# Minibinder mutations against a non-heme iron oxygenase ferredoxin subunit

Target, a non-heme iron oxygenase ferredoxin subunit from Pseudomonadota: MPDLTDGSWHDLAAADDVPDGDVVGRVADGTEVALYRIGDEVFATDALCTHGNANLCGGFVEPDGSIECPLHQGRFDIRSGKALCEPLEHDLRVHAVRLEGGRVLVRLHPG

Starting binder: QKKILVNSRIGKYSKKQFLLHYRKMKKLAKEYGVKVYPSGDSDLSDKIIFNVKTEQFEITTYFFKIDGEYYIKRHYYRIVN

The predicted pose of the binder on its target:
């Protein structure tokens, strides 16, 4: 069971609500989080693209495990958050994920 | 106005991923009111083309099949005055 104290795990989604090869958005403590499924694993990053304010939840999950911004061609590695092409200068913040009881639990990276 | 090609990508996709990308692109196109050419219906023979244009950039996305394989190609342009 997730701990609901400050900086703790947030129950954001049913695991089945994160479809394979896609991204969905949820909000934890006022922060919009992008949730991704690749195979049987789920990953989480900030939803806002670091190049601009485009929302990655409307973006394209690629077969190589990257997320592409829908409007600004930026790509990030979903697992690490690493920016993959110029002119991106900043990586996405990656959040911790735990799958428990069919739920996606997320602990926000401190910043 | 000039446009400069800044990135061009083509990738092969499973049928499932191809249809998901197509659905997301349709949603984006509806939001921006962009042109869509139906699959198998136009002079563009077996292609569906989305063209999203703003004052800063233009993206053309092509959805097509060759010999039963599913492809998505994207051209990214920067708009220069």
């Amino acid at each position: 069971m997730p701990d609901l104290t400050d900086g703790s795990w947030h129950d954001l989604a049913a695991a089945d609500d994160v479809p394979d090869g896609d991204v969905v958005g949820r909000v934890a403590d006022g922060t919009e989080v992008a949730l991704y499924r690749i195979g049987d694993e789920v990953f989480a990053t900030d939803a806002l693209c670091t190049h601009g304010n485009a929302n990655l939840c409307g973006g394209f999950v690629e077969p190589d495990g990257s997320i592409e911004c829908p409007l600004h061609q930026g790509r990030f590695d979903i697992r690490s958050g690493k920016a993959l092409c110029e002119p991106l200068e900043h990586d996405l913040r990656v959040h911790a994920v735990r799958l428990e009881g069919g739920r996606v639990l997320v602990r926000l990276h401190p910043g | 106005q000039k446009k400069i090609l800044v990135n061009s990508r083509i990738g092969k996709y499973s049928k499932k991923q191809f249809l998901l990308h197509y659905r997301k692109m349709k949603k984006l196109a509806k939001e921006y009111g962009v042109k869509v050419y139906p699959s198998g219906d136009s002079d563009l023979s077996d292609k569906i083309i989305f063209n999203v244009k703003t004052e800063q950039f233009e993206i053309t996305t092509y959805f097509f099949k060759i010999d039963g394989e599913y492809y998505i190609k994207r051209h990214y342009y920067r708009i220069v005055n």

All structures and effects on binding here are computational predictions, not measurements.

## The helix 1 face

Q17V+K24Y presumably makes the binder far inferior to the running best, which at this point is the starting design. Both positions lie on binder helix 1. Gln17 only grazes target Pro63, whereas Lys24 forms a salt bridge with target Asp22, hydrogen bonds to the Gly59 backbone and lies against Phe60. The variant cannot be placed reliably on the target. Losing the lysine's charge is a plausible cause, though the mutations are not tested separately.

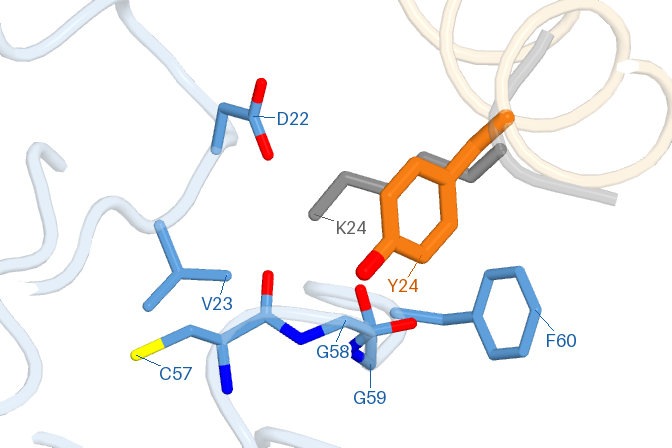
K24Y near target Asp22, Gly59 and Phe60, with the variant laid onto the earlier design's pose, the old side chain in gray, the new one in orange and target residues in blue. Here and below, any dashes link polar atoms that lie close in one sampled model; the text follows the consensus of the predictions, so the two can differ.

What L28I+Y32N does to predicted binding is leave it about as is, so the running best stays. Binder Leu28 and Tyr32, further along the helix, both rest on target Leu71. Ile28 meets target Phe60 and Pro70 instead, and the smaller, polar Asn32 has no lasting contact. This hydrophobic patch seems to allow some rearrangement.

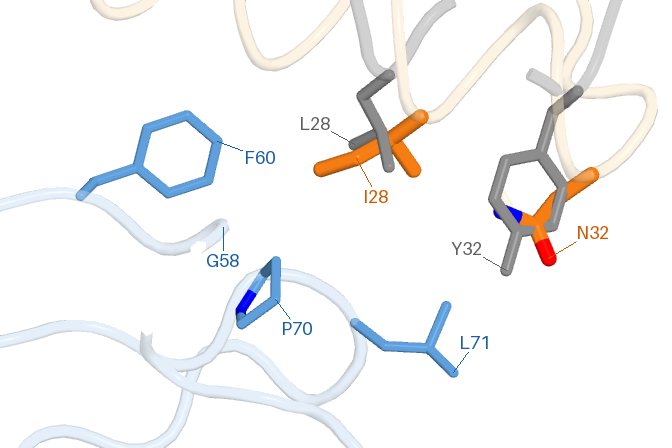
L28I+Y32N with target Phe60, Pro70 and Leu71.

The L20Y+L28M variant shows reduced predicted binding and is set aside. In the running best, binder Leu20 leans on target Asp22 and Leu28 on target Leu71. Tyrosine adds bulk and methionine flexibility, but the variant's placement is too uncertain for contacts to explain the decline.

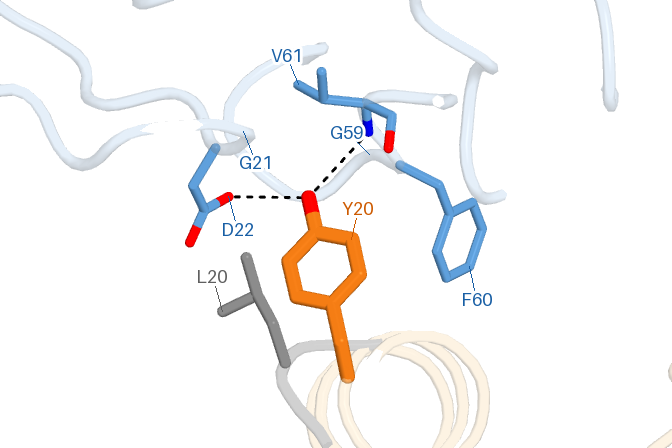
L20Y with target Gly21, Asp22 and Phe60.

## The sheet and its neighboring helix

Judged against the running best, the I59Q+T60I variant's predicted hold on the target is much firmer. On binder strand 4, Ile59 offers only a nonpolar contact with target Leu71. Gln59 hydrogen bonds to the target's Pro70 backbone and to Gln73, and also lies along Gln73. Ile60 just brushes Gln73, where Thr60 had no stable contact.

Elsewhere, binder Asn7 gains hydrogen bonds to the backbone of target Gln73 and Glu86, and binder Arg9 gains a salt bridge with target Glu62. An amide suits these polar groups, so Gln59 is the likelier contributor, although it is not isolated. Both mutations are carried forward as the new running best.

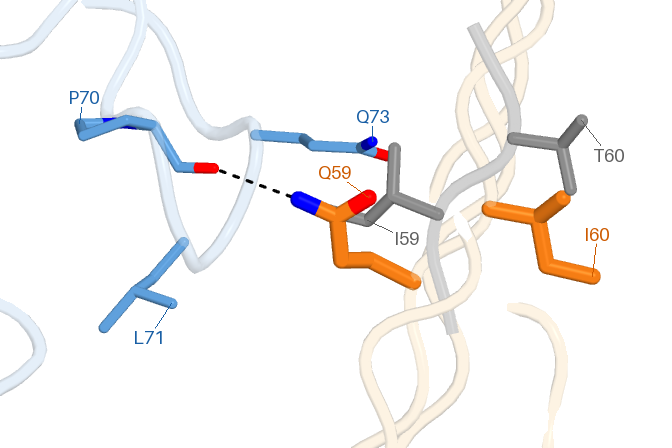
I59Q+T60I with target Pro70, Leu71 and Gln73.

L28F+R74L presumably makes the binder inferior to the running best, and it is dropped. Binder Phe28 touches target Pro70 and Leu71, just as Leu28 now does. On binder strand 5, Leu74 keeps Arg74's contact with target Gln73 but cannot form its salt bridges to Glu62 and Glu68. Binder Tyr76 also stops resting on Gln73. Leaving the acidic pair without this arginine is the most evident cost.

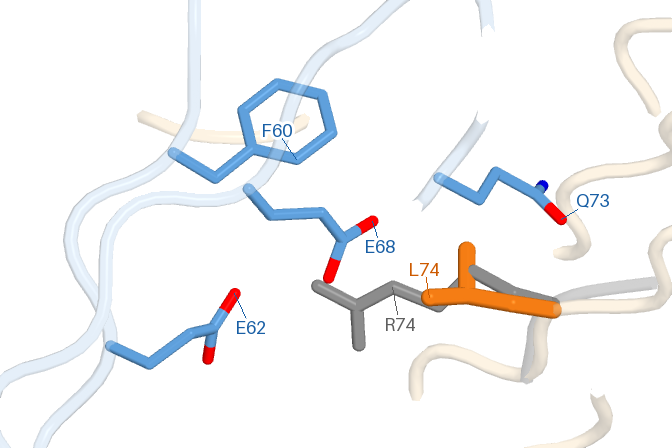
R74L with target Glu62, Glu68 and Gln73.

What N7T+K24H does to predicted binding is weaken it greatly, and neither mutation is kept. On binder strand 1, Thr7 only skims target Gln73 and Glu86, whose backbone Asn7 hydrogen bonds to. Binder His24 retains the bond to target Gly59 and lies against Gly58 and Phe60, but the salt bridge to Asp22 is gone. Both replacements are shorter and give up polar interactions, so either could be responsible.

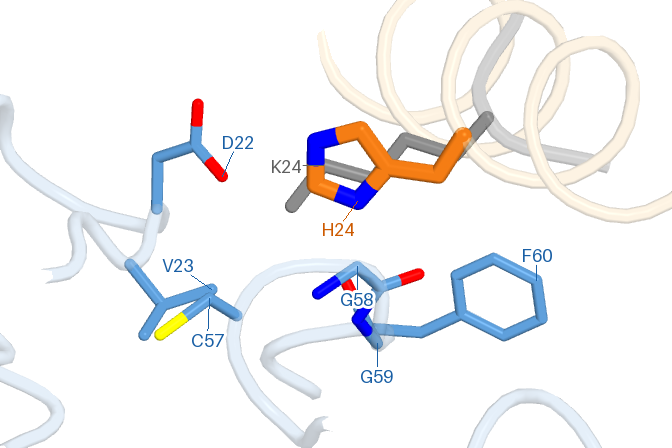
K24H with target Asp22, Gly58, Gly59 and Phe60.

The R9E+I60R variant shows reduced predicted binding and is not adopted. Binder Arg9 bridges to target Glu62 and Glu68, despite sitting near the like-charged target Arg75. Glu9 loses both bridges and puts a negative charge beside Glu68, while binder Arg60 finds no consistent partner. Binder Tyr76 gains a hydrogen bond to Glu68, but Asn7 loses its bonds to the target backbone and Val6 leaves target Glu86. The acidic pair appears to matter more than the nearby arginine.

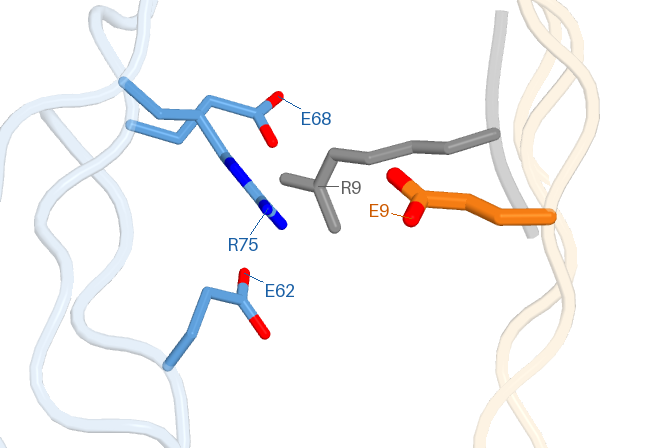
R9E with target Glu62, Glu68 and Arg75.

Judged against the running best, the F57M+Q59H variant's predicted hold is far looser, so it is discarded. On binder strand 4, Phe57 covers target Leu71 and His72, whereas Met57 reaches only His72. Binder His59 merely grazes target Pro70 and makes neither of Gln59's hydrogen bonds. Again binder Tyr76 bonds to target Glu68 while Val6 parts from Glu86 and Asn7 loses its backbone bonds. Polarity alone seems insufficient at position 59, where a rigid ring may not reach the same partners.

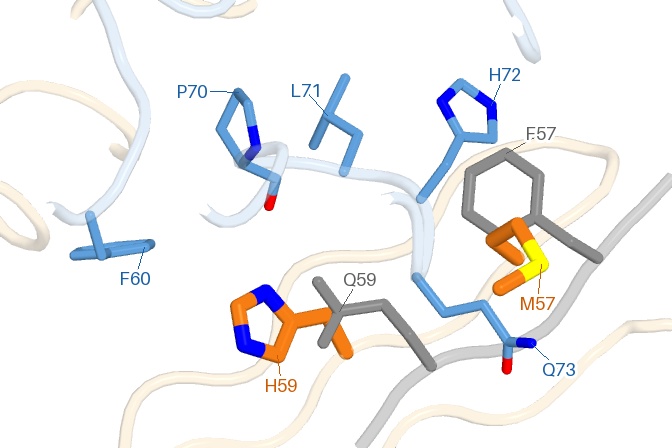
F57M+Q59H with target Pro70, Leu71, His72 and Gln73.

H21A+R74Y presumably makes the binder far inferior to the running best, which stands. Binder His21, on helix 1, lies against target Phe60 and hydrogen bonds to Glu62, and binder Arg74 bridges to Glu62 and Glu68. Alanine is too small for the first role and tyrosine lacks the charge for the second. No trustworthy pose emerges, perhaps because two partners of Glu62 go at once.

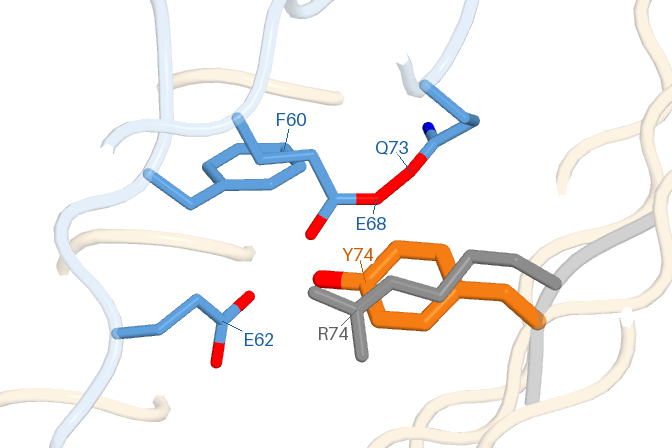
R74Y with target Phe60, Glu62 and Glu68.

## The rim and the contacts around target Gln73

What Q1M+R78E does to predicted binding is leave it essentially unchanged, and the pair is not retained. Neither binder Gln1, in the terminal loop, nor Arg78, on strand 5, engages the target consistently. Met1 stays clear too, and Glu78 only brushes target His51 and Pro87. A new backbone hydrogen bond from binder His75 to target Gln73 brings no evident benefit. These peripheral sites seem tolerant, even of a charge reversal.

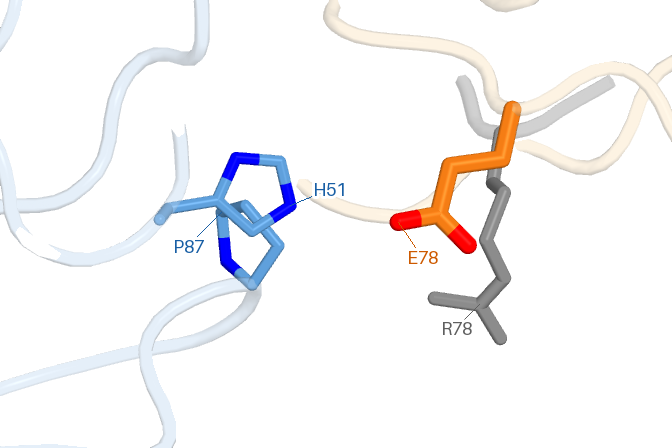
R78E with target His51 and Pro87.

The Q59L+Y76F variant shows sharply reduced predicted binding and is left behind. Binder Leu59 still lies against target Gln73, but its side chain cannot make Gln59's hydrogen bonds. On binder strand 5, Phe76 keeps Tyr76's contacts with target His72 and Gln73, yet loses the one with Pro87 and a backbone hydrogen bond to Gln73.

Binder Asn7 also loses its bond to target Glu86, Thr61 its bond to Gln73, and Phe57 its contact with His72. Two changes that each remove a polar group appear to loosen a wider network.

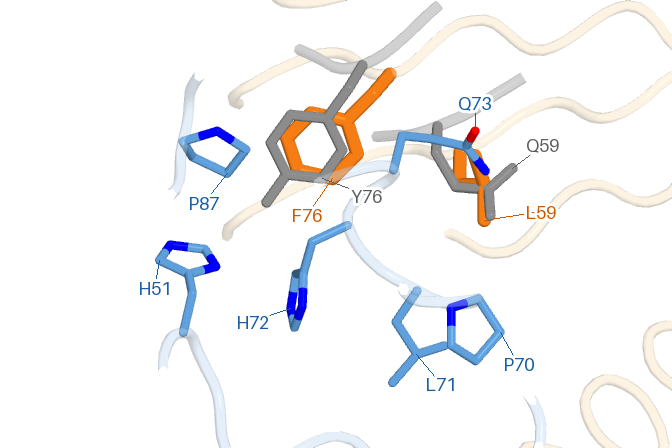
Q59L+Y76F with target Pro70, His72, Gln73 and Pro87.

Judged against the running best, the K24Y+Y32F variant's predicted hold is much looser, and it is not carried forward. Binder Phe32 rests on target Leu71 as Tyr32 does. Tyr24 gives up the lysine's contacts with target Asp22, Gly59 and Phe60, instead bonding to the Asn55 backbone and touching Asn55, Gly58 and Pro70.

The whole binder shifts. Its His21 bonds to the target Gly58 backbone and its Ile72 and Arg74 meet Phe60, while Val6 and Asn7 let go of target Glu86 and Tyr13 loses its bond to Glu62. Every design replacing Lys24 has fared much worse, suggesting that its link to Asp22 helps set the pose.

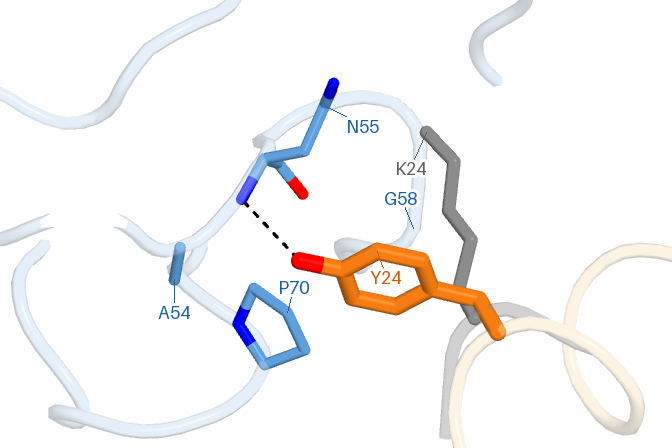
K24Y with target Asn55, Gly58 and Pro70, with the old binder laid onto the new pose.

Q59N+Y76A presumably makes the binder inferior to the running best, so it is passed over. Binder Asn59 keeps an amide on a shorter arm. It bonds to the target Leu71 backbone and touches His72 and Gln73, but lacks Gln59's bonds to Pro70 and Gln73. Binder Ala76 reaches only Gln73, losing the tyrosine's contacts with His72 and Pro87, and Val6 and Asn7 lose their links to target Glu86. The drop is smaller than with His59 or Leu59, hinting that an amide partly substitutes, though the accompanying mutations differ.

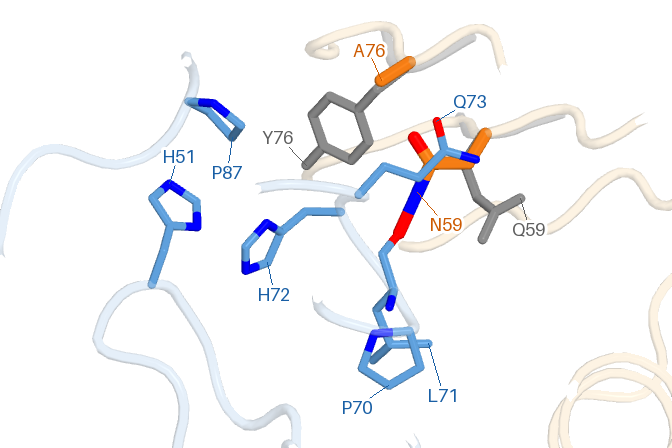
Q59N+Y76A with target Pro70, Leu71, Gln73 and Pro87.

What V6N+R74E does to predicted binding is weaken it severely, leaving the running best in place. Binder Val6, on strand 1, nestles against target Glu86 and Pro87, and asparagine makes that spot polar. Binder Glu74 puts an acid where arginine paired with target Glu62 and Glu68. The model finds no dependable arrangement for the complex. Repulsion is a reasonable inference, and all three designs lacking Arg74 have declined.

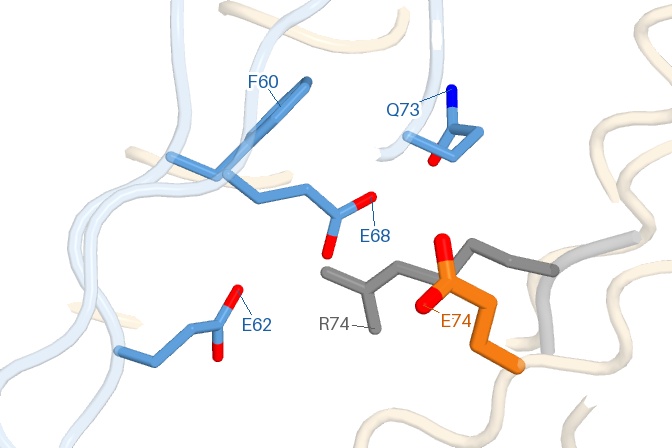
R74E with target Glu62, Glu68 and Gln73.

## Strands 3 and 4 near target Leu71

The F50Y+V52L variant shows improved predicted binding and becomes the running best, with both mutations kept. On binder strand 3, position 50 has no regular target contact as either residue, and Leu52 only grazes target Leu71, as Val52 does. Elsewhere, binder Arg9 settles against target Arg75 and Lys24 against Gly58, while Leu28 leaves Leu71. The mutated residues' own contacts do not explain the gain.

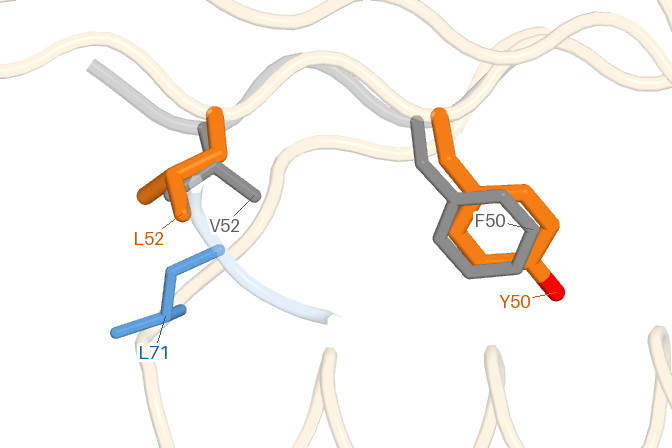
F50Y+V52L with target Leu71.

Judged against this running best, the L52K+F57Y variant's predicted hold is looser, and it is dropped. Binder Lys52 still skims target Leu71, but brings a charge to a nonpolar neighbor. Binder Tyr57 keeps target His72 and loses Leu71, as Met57 did. Binder Leu28 gains contact with target Phe60, while Val6 leaves Pro87, Lys24 leaves Gly58 and Asn7 loses its bond to Glu86. Poorer hydrophobic cover of Leu71 may contribute.

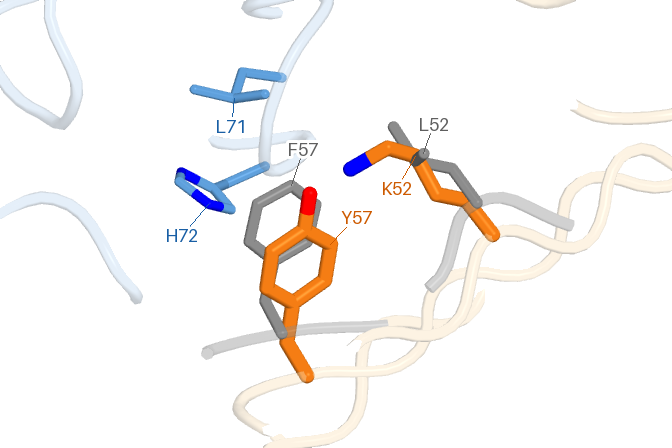
L52K+F57Y with target Leu71 and His72.

L52F+I60F presumably leaves the binder on par with the running best, which is retained. Binder Phe52 makes fuller contact with target Leu71 than Leu52 does. Binder Phe60 forms a backbone hydrogen bond to target Gln73, which Ile60 only brushes. Both rings seem to be accommodated, but the added contacts bring no clear predicted gain.

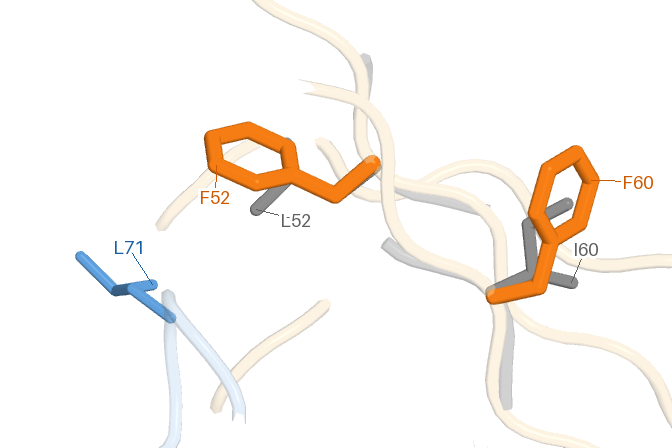
L52F+I60F with target Leu71.

## What this target wants from a binder

The best design overall combines F50Y+V52L+I59Q+T60I. It is predicted to bind far better than the starting design, and its interface is modelled with confidence.

Final binder: QKKILVNSRIGKYSKKQFLLHYRKMKKLAKEYGVKVYPSGDSDLSDKIIYNLKTEQFEQITYFFKIDGEYYIKRHYYRIVN

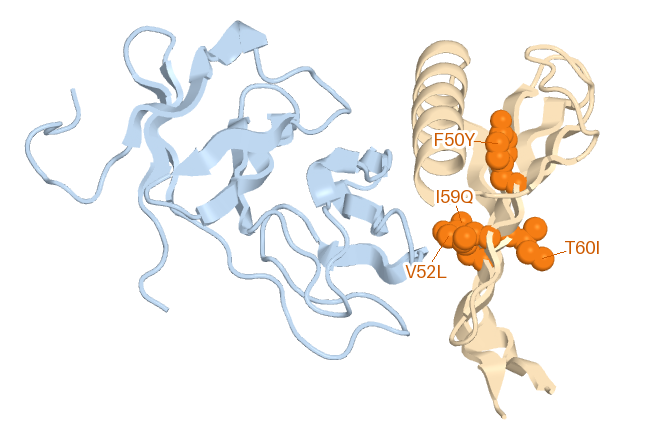
The whole final complex, with the target in pale blue, the binder in pale orange and side chains that differ from the start as orange spheres.

Because the mutations come in pairs, preferences at single positions are inferences. The predictions favor long, positively charged side chains facing the target's acids: binder Arg9 and Arg74 at Glu62 and Glu68, and binder Lys24 at Asp22. Binder Tyr13 and His21 add hydrogen bonds to Glu62.

Around target Gln73, they favor hydrogen bonding groups of the right reach. Binder Gln59 engages Gln73 and the backbone of Pro70 and Leu71, Asn7 engages the backbone of Gln73 and Glu86, and Thr61 adds another bond to Gln73.

Nonpolar and aromatic contacts surround this network. Binder Phe57 covers target Leu71 and His72, Tyr76 spans His72, Gln73 and Pro87, Val6 meets Glu86 and Pro87, and His21 and Met25 lie against Phe60. Binder positions 1, 32 and 78 appear more forgiving, and positions 52 and 60 accept larger hydrophobic residues.

The predictions argue against acids at binder positions 9 and 74, uncharged replacements at 74, rings at 24, and changes that shorten Asn7 or remove Gln59's reach or amide. Extra hydrophobic contact alone does not reliably improve predicted binding.